The surface this nanobody covers on the cell division inhibitor SulA from Pseudoteredinibacter is largely helical, with a strand and a loop along one side.

Target sequence: MNQAMNQANYATSQQEQDVQHGLTELVVTHEQDNYLQWLLPMVAHFSQQHSDRWLTWVGAEDISKETLLRYGIDVSRLRIIRLRDKSDTLWATWEALAAGNSHMVISSPGVLGRHEYQQLKQASEIGNCQGLMLRMR

Starting nanobody: QVQLVESGGGLVRPGGSLRLSCAASGSQVYPWTLGWYRQAPGKQRELVARIARRAYMKYADSVKGRFTISRDNAKNAVYLQMNSLKPEDTAVYYCNATKLTQQHINYWGQGTQVTVSS

The predicted pose of the binder on its target:
């Protein structure tokens, strides 16, 4: 799954322009099918992008550093945001997308209504940050 | 470094209104999430309302429709308009500044008492 990361060929020579933003929803259809086995290789790919900015994962499950390293994830480039209240996931995702210090944000904010989706899309544009929204089914 | 100073608390009858103000000084707080929490005697501190940048607000269910949070970035201030006050709104109200993605960084005011009583 590398569609969002192929945007490097889209780069412009203009110093102030960066075209790497947008939201992608990924539907996860089996909660109990150890979905991390396919997700973590994708995270590893994103963590190895040549970028000065974070790969940020909002509300990630408790995943050991050993597991992250086993999948080839560059933990020096990965930031995990843990939330005291899961109901804050949507705003924390907005904050991470808009902050300008991540090239990609992974999050599970739940089912997004039209208004919520547009707010996150706007945050992605503001922060010039790709969003990968995991929708659990 | 951020300093937060609340004002506008007081005694009010049920059904009345108050407006709380929180002035921020020190480092620029404009990019922070600003909010109001309250703590009633014998209870845990609870979120009342938060506002992050202009458009994103969250309210506790018990105050929706009665309280309105707003911010004035030019004055570096956040406000809580409290209408239709009830005795259960009695509490010390605290102003807060934080970032949800950096939750260990929090600034709190000293609090202002709101008392709703006949």
């Amino acid at each position: 799954m590398n569609q969002a990361m192929n945007q490097a060929n889209y780069a412009t020579s203009q110093q102030e322009q960066d075209v790497q933003h947008g939201l992608t929803e990924l539907v996860v259809t089996h909660e109990q099918d150890n979905y991390l086995q396919w997700l973590l290789p994708m995270v590893a790919h994103f963590s190895q992008q040549h970028s000065d900015r974070w790969l940020t994962w909002v509300g990630a499950e408790d995943i050991s550093k050993e597991t992250l390293l086993r999948y080839g994830i560059d933990v020096s480039r990965l930031r995990i945001i843990r939330l005291r209240d899961k109901s804050d996931t949507l705003w924390a995702t907005w904050e991470a997308l808009a902050a300008g210090n991540s090239h990609m944000v992974i999050s599970s904010p739940g089912v997004l209504g039209r208004h919520e989706y547009q707010q996150l899309k706007q945050a992605s544009e503001i922060g010039n940050c790709q969003g990968l929204m995991l929708r659990m089914r | 470094q951020v300093q937060l100073v609340e004002s506008g608390g007081g005694l009010v009858r049920p059904g009345g209104s108050l407006r709380l103000s929180c002035a921020a000084s020190g480092s620029q707080v404009y990019p922070w999430t600003l909010g109001w929490y309250r703590q009633a005697p014998g209870k845990q501190r609870e979120l009342v309302a938060r506002i992050a940048r202009r458009a994103y607000m969250k309210y506790a269910d018990s105050v929706k429709g009665r309280f309105t949070i707003s911010r004035d970035n030019a004055k570096n201030a956040v406000y809580l308009q409290m209408n239709s006050l009830k005795p259960e709104d009695t509490a010390v109200y605290y102003c807060n500044a934080t970032k949800l993605t950096q939750q260990h960084i929090n600034y709190w005011g000293q609090g202002t008492q709101v008392t709703v009583s006949s």

Every structure and every effect on binding described here is a computational prediction, not a measurement. Residues are numbered sequentially along each chain, not by an antibody scheme. All substitutions are in the binder, and each trial is compared with the baseline, the best design so far.

How does the starting design respond to Arg50Lys + Arg53Tyr + Lys58Arg in CDR2?

It ranks worse. In the baseline, binder Arg50 and Lys58 form salt bridges with target Asp88, and binder Arg53 lies against target Trp94. The variant cannot be placed reliably, even though positions 50 and 58 stay positive.

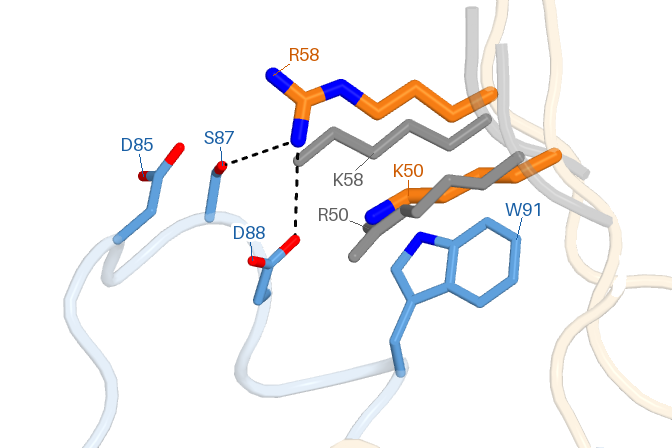
Lys58Arg and Arg50Lys are shown near target Ser87, Asp88 and Trp91, with old side chains gray, new ones orange and target residues blue. In every panel, a dashed line is a polar contact in that particular model; only those that persist from model to model count as bonds in the text.

What comes of Ala52Thr + Arg53Lys + Tyr56His, also in CDR2?

The result is a predicted loss. The original residues cover target Trp91 and Trp94, and no dependable binding mode emerges without them. Disturbed packing on these rings is a plausible cause.

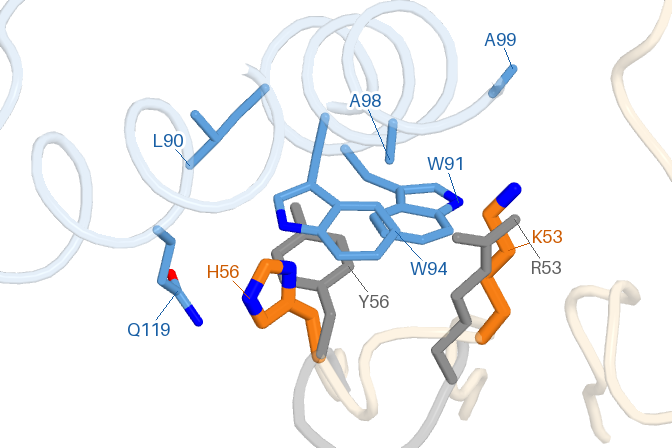
Tyr56His and Arg53Lys are overlaid on the baseline pose beside target Trp91 and Trp94.

How does Thr33Asn + Tyr56Asp + Lys58Ile fare, spanning CDR1 and CDR2?

It ranks worse, and its placement is uncertain. Binder Thr33 originally hydrogen-bonds to target Trp91 and Glu95. Adding an acid and removing a lysine may also suit this patch poorly, given the negative charges of target Asp88 and Glu95.

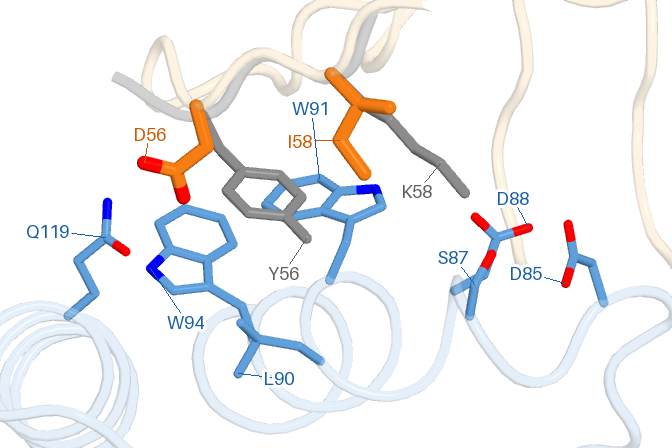
Lys58Ile and Tyr56Asp are overlaid on the baseline pose near target Asp88 and Trp91.

Where does Arg50Tyr + Ala55Lys + Tyr56Val in CDR2 leave the design?

It falls below the baseline. The set removes an arginine paired with target Asp88 and a ring resting on target Trp91, and enlarges an alanine that grazes target Gln119. With no trustworthy complex, what the new side chains do is unknown.

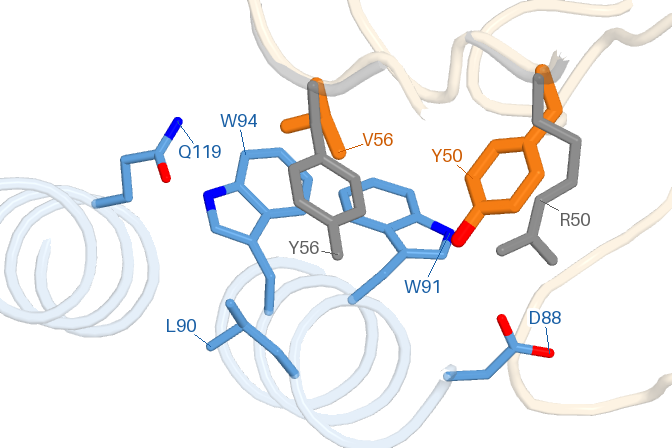
Tyr56Val and Arg50Tyr are superimposed on the baseline pose by target Asp88, Trp91 and Gln119.

What happens in CDR3 with Leu100Tyr + Thr101Gly?

The pair brings a predicted loss. Binder Leu100 sits against target Asp88, Trp91 and Ala92, while binder Thr101 hydrogen-bonds to target Glu95. The variant finds no convincing fit, perhaps because glycine gives up the threonine hydroxyl that this particular arrangement uses.

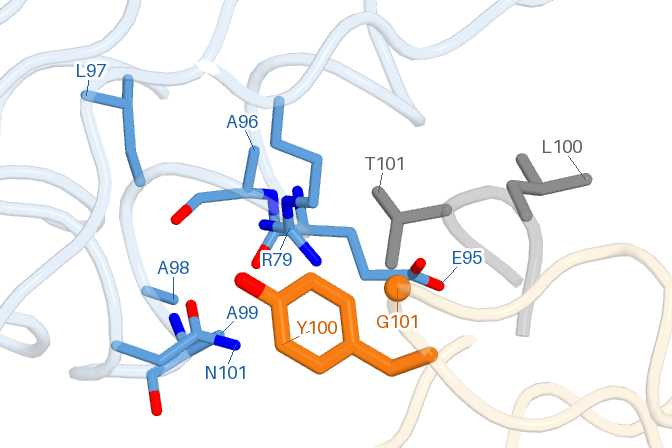
Leu100Tyr and Thr101Gly are overlaid on the baseline pose near target Glu95 and Ala96.

How does Arg50Lys + Arg53Phe + Leu100Gly compare, across CDR2 and CDR3?

It ranks worse, with no reliable placement. Glycine cannot replace the leucine's packing on target Trp91 and Ala92, although the other substitutions may share the blame.

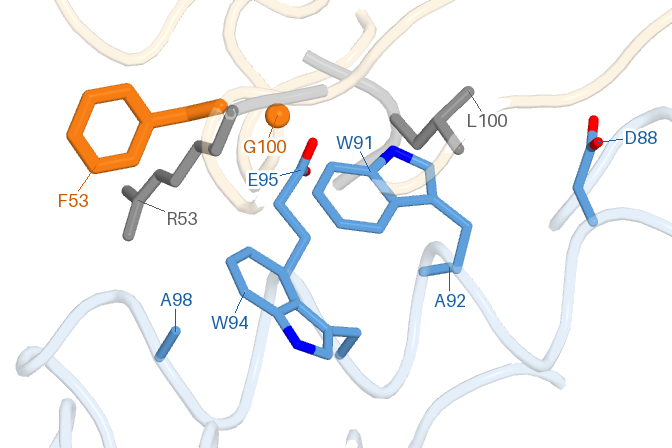
Leu100Gly and Arg53Phe are superimposed on the baseline pose by target Trp91, Ala92 and Trp94.

What does Thr33Val + Leu100Tyr do, in CDR1 and CDR3?

It ranks better and becomes the baseline. Binder Val33 trades hydrogen bonds for packing against target Trp91 and Glu95. Binder Tyr100 keeps the leucine's packing partners, reaches target Leu83 and hydrogen-bonds to target Asp88, as suits a ring tipped with a hydroxyl.

The nanobody also shifts: its Arg53 gains a salt bridge with target Glu95, its Arg50 meets target Trp91, and its Lys58 loses its bonds to target Ser87 and Asp88. Neither substitution can be credited alone.

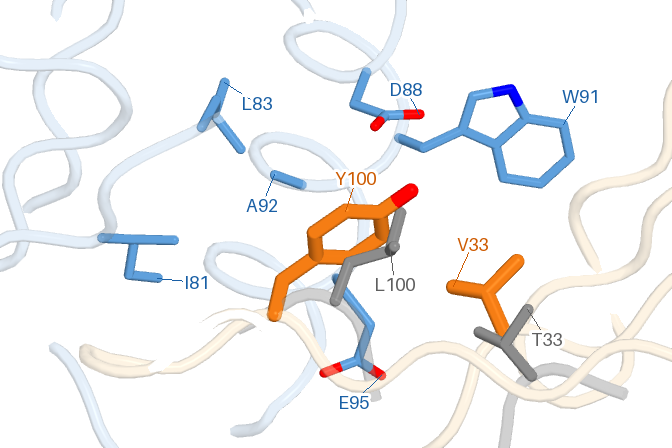
Leu100Tyr and Thr33Val appear with target Leu83, Asp88, Trp91 and Glu95.

What follows from Ala52Ser + Gln102Glu, in CDR2 and CDR3?

A large predicted loss follows. In the baseline, binder Ala52 touches target Trp91 and Trp94, and binder Gln102 rests on target Arg79. The variant has no dependable pose, and the contacts do not explain why such modest changes cost so much.

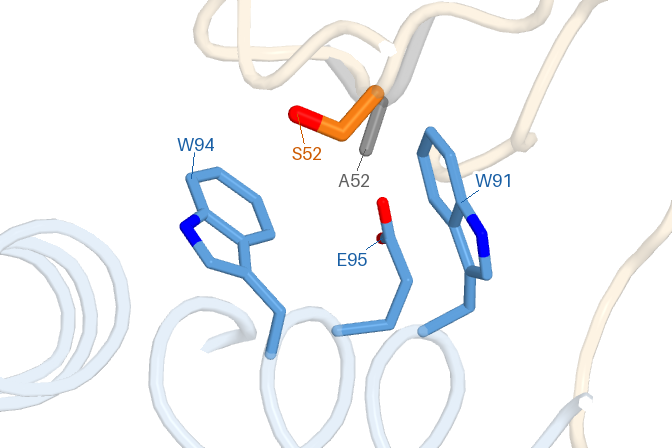
Ala52Ser appears with target Trp91, Trp94 and Glu95.

How does Asn106Glu in CDR3 fare alone?

It gives a predicted gain and is kept. The asparagine has no stable partner on the target, whereas the longer, negative glutamate forms a salt bridge with target Arg84. Binder His104 also gains a hydrogen bond to that arginine. The new charge pair is the likely source of this single substitution's benefit.

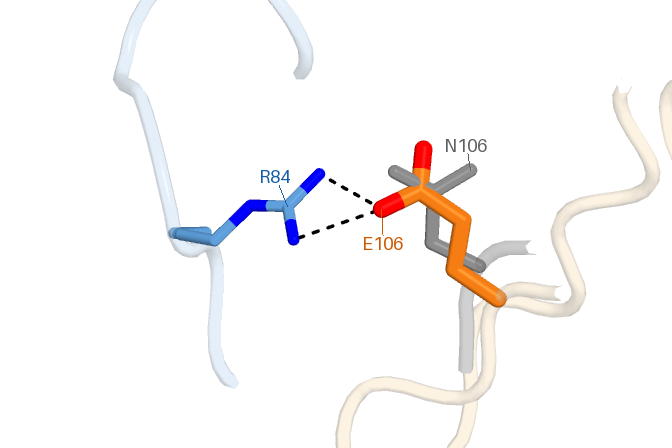
Asn106Glu is shown beside target Arg84.

What is the effect of Arg54Gly + Met57Leu + Tyr100Met, across CDR2 and CDR3?

The design ranks far worse and cannot be positioned with confidence. Binder Arg54 and Met57 make little contact in the baseline, so suspicion falls on losing Tyr100, whose ring and hydrogen bond to target Asp88 methionine cannot reproduce.

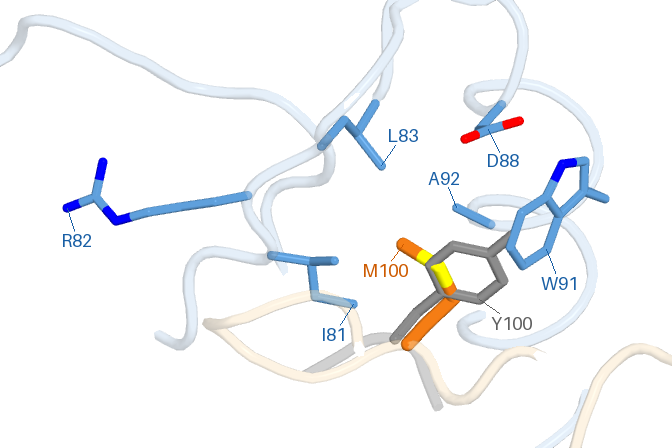
Tyr100Met is shown with target Asp88, Trp91 and Ala92.

Where does Thr101Gly + Gln102Glu + His104Ile in CDR3 rank?

It ranks better, and all three carry forward. Binder Gly101 makes a backbone-to-backbone hydrogen bond with target Arg82, possibly because glycine lets the chain approach closely. Binder Ile104 gives up the histidine's hydrogen bond but lies along target Arg82, Leu83 and Arg84, while binder Glu102 only brushes the surface. Thr101Gly and Gln102Glu both belong to earlier losing sets, so their company appears to matter.

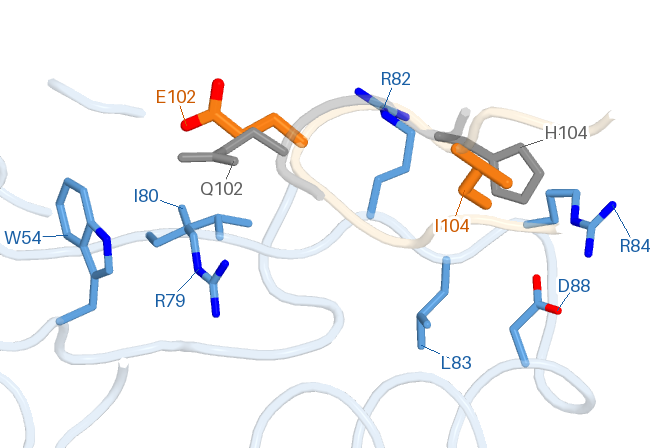
His104Ile and Gln102Glu appear with target Ile80, Arg82, Leu83 and Arg84.

How does the design respond to Ala52Ser + Arg53Ser + Arg54Gly in CDR2?

It makes a predicted gain and becomes the baseline. Binder Ser52 stays against target Trp91 and Trp94. Binder Ser53 replaces the salt bridge to target Glu95 with a hydrogen bond and retains the backbone bond. Binder Gly54 loses the arginine's contact with target Ile126, while binder Tyr56 gains one with target Leu90. A less bulky loop may settle more easily on the helix, but no single substitution is isolated.

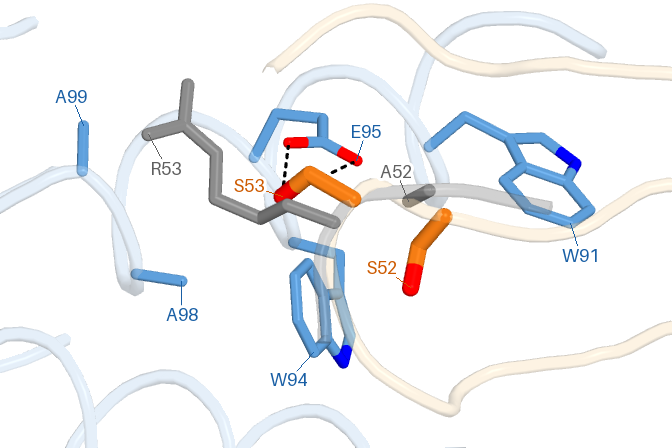
Arg53Ser and Ala52Ser are shown with target Trp91, Trp94 and Glu95.

What comes of Gly54Asp + Tyr56Leu + Ile104Leu, in CDR2 and CDR3?

This set ranks worse. Binder Asp54 meets target Trp94, and binder Leu56 keeps the tyrosine's partners. Binder Leu104, however, holds target Arg84 while losing Arg82 and Leu83, which suggests that isoleucine's shape fits this loop better.

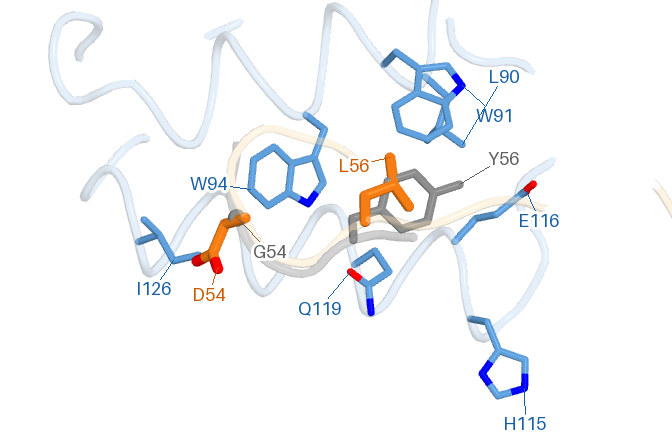
Tyr56Leu and Gly54Asp appear with target Leu90, Trp91, Trp94 and Gln119.

And what of Gly54Ala + Ile104Thr, in the same loops?

The predicted loss is large. Binder Ala54 rests on target Trp94, and the smaller, polar binder Thr104 retains only target Arg84. The design falls even though binder Arg50 no longer lies close to that like-charged arginine. Reduced packing at position 104 may be responsible, but so may adding a side chain at 54.

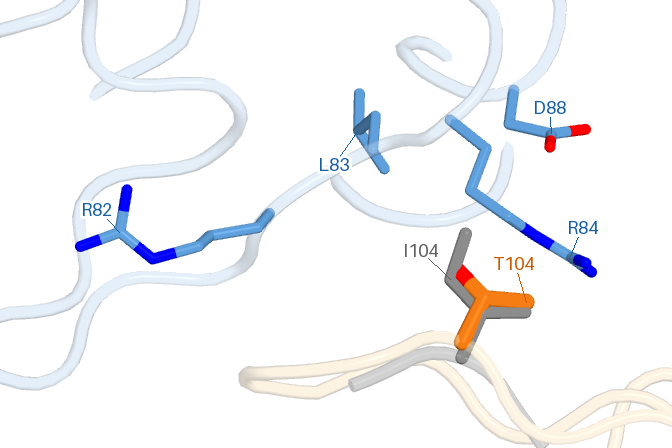
Ile104Thr is shown with target Arg82, Leu83 and Arg84.

How does Arg50Phe + Ile51Tyr + Glu102Asp compare, across CDR2 and CDR3?

It ranks far worse and yields no credible complex. Binder Arg50 leans on target Trp91 in the baseline, while binder Ile51 and Glu102 make only glancing contact. The new rings might crowd or distort CDR2, though the contacts cannot settle this.

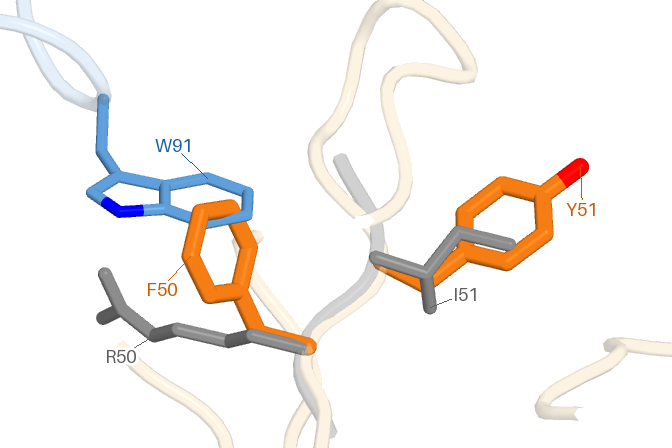
Arg50Phe and Ile51Tyr are overlaid on the baseline pose beside target Trp91.

What happens with Ser53His + Tyr100Met, in CDR2 and CDR3?

There is a large predicted loss, and the placement becomes unreliable. The pair removes hydroxyls that bond to target Glu95 and Asp88. Both sets containing Tyr100Met fare badly, which suggests, without proving, that the tyrosine matters.

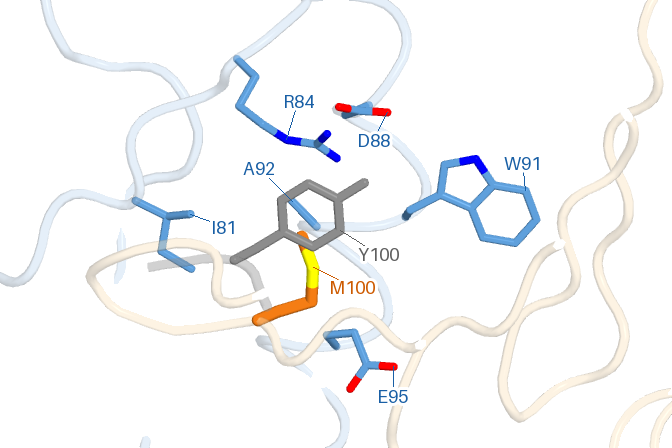
Tyr100Met appears with target Asp88, Trp91, Ala92 and Glu95.

How does Ser53Pro in CDR2 fare alone?

It ranks far worse. Proline has neither a backbone NH nor a hydroxyl, and the hydrogen bonds to target Glu95 vanish, leaving a faint touch on target Trp94. Binder Val33 also loses its contact with target Glu95. The missing bonds probably explain the drop, perhaps along with a stiffer loop.

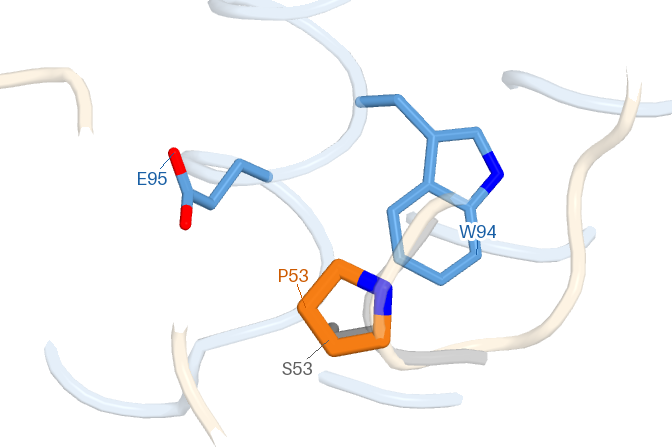
Ser53Pro is shown beside target Trp94 and Glu95.

The best design overall carries Thr33Val + Ala52Ser + Arg53Ser + Arg54Gly + Leu100Tyr + Thr101Gly + Gln102Glu + His104Ile + Asn106Glu. It ranks far better than the start, and its interface is predicted with confidence.

Final nanobody: QVQLVESGGGLVRPGGSLRLSCAASGSQVYPWVLGWYRQAPGKQRELVARISSGAYMKYADSVKGRFTISRDNAKNAVYLQMNSLKPEDTAVYYCNATKYGEQIIEYWGQGTQVTVSS

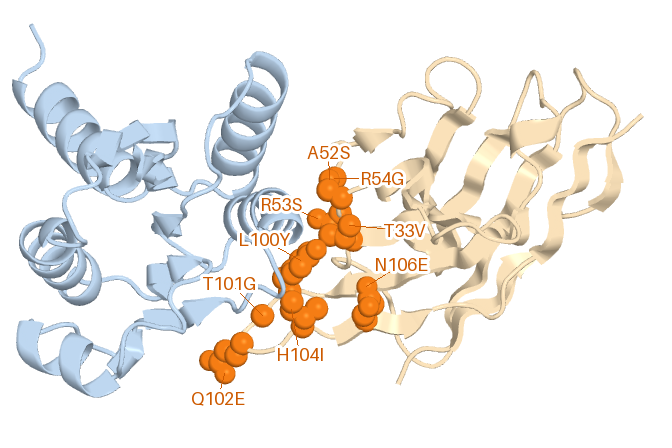
The final complex shows the target in pale blue and the binder in pale orange, with side chains that differ from the start as orange spheres.

The predictions favor a binder that surrounds target Trp91 and Trp94 and hydrogen-bonds to the acids beside them. Binder Val33, Arg50, Ser52, Tyr56 and Lys58 supply packing, with a small side chain at 52. Binder Tyr100 adds a ring and a hydrogen bond to target Asp88, while binder Ser53 engages target Glu95 through both backbone and side chain. Along the target's Arg82 to Arg84 loop, the favored binder residues are glycine at 101 for a backbone bond, hydrophobic isoleucine at 104 for packing, and glutamate at 106 for a salt bridge.

The clearest thing to avoid is proline at binder position 53. Methionine or glycine at 100, and leucine or threonine at 104 together with a side chain at 54, are also disfavored, though only as parts of combined changes. Such verdicts depend on context: Leu100Tyr + Thr101Gly and Ala52Ser + Gln102Glu each rank worse on an earlier baseline, yet all four substitutions belong to the best design.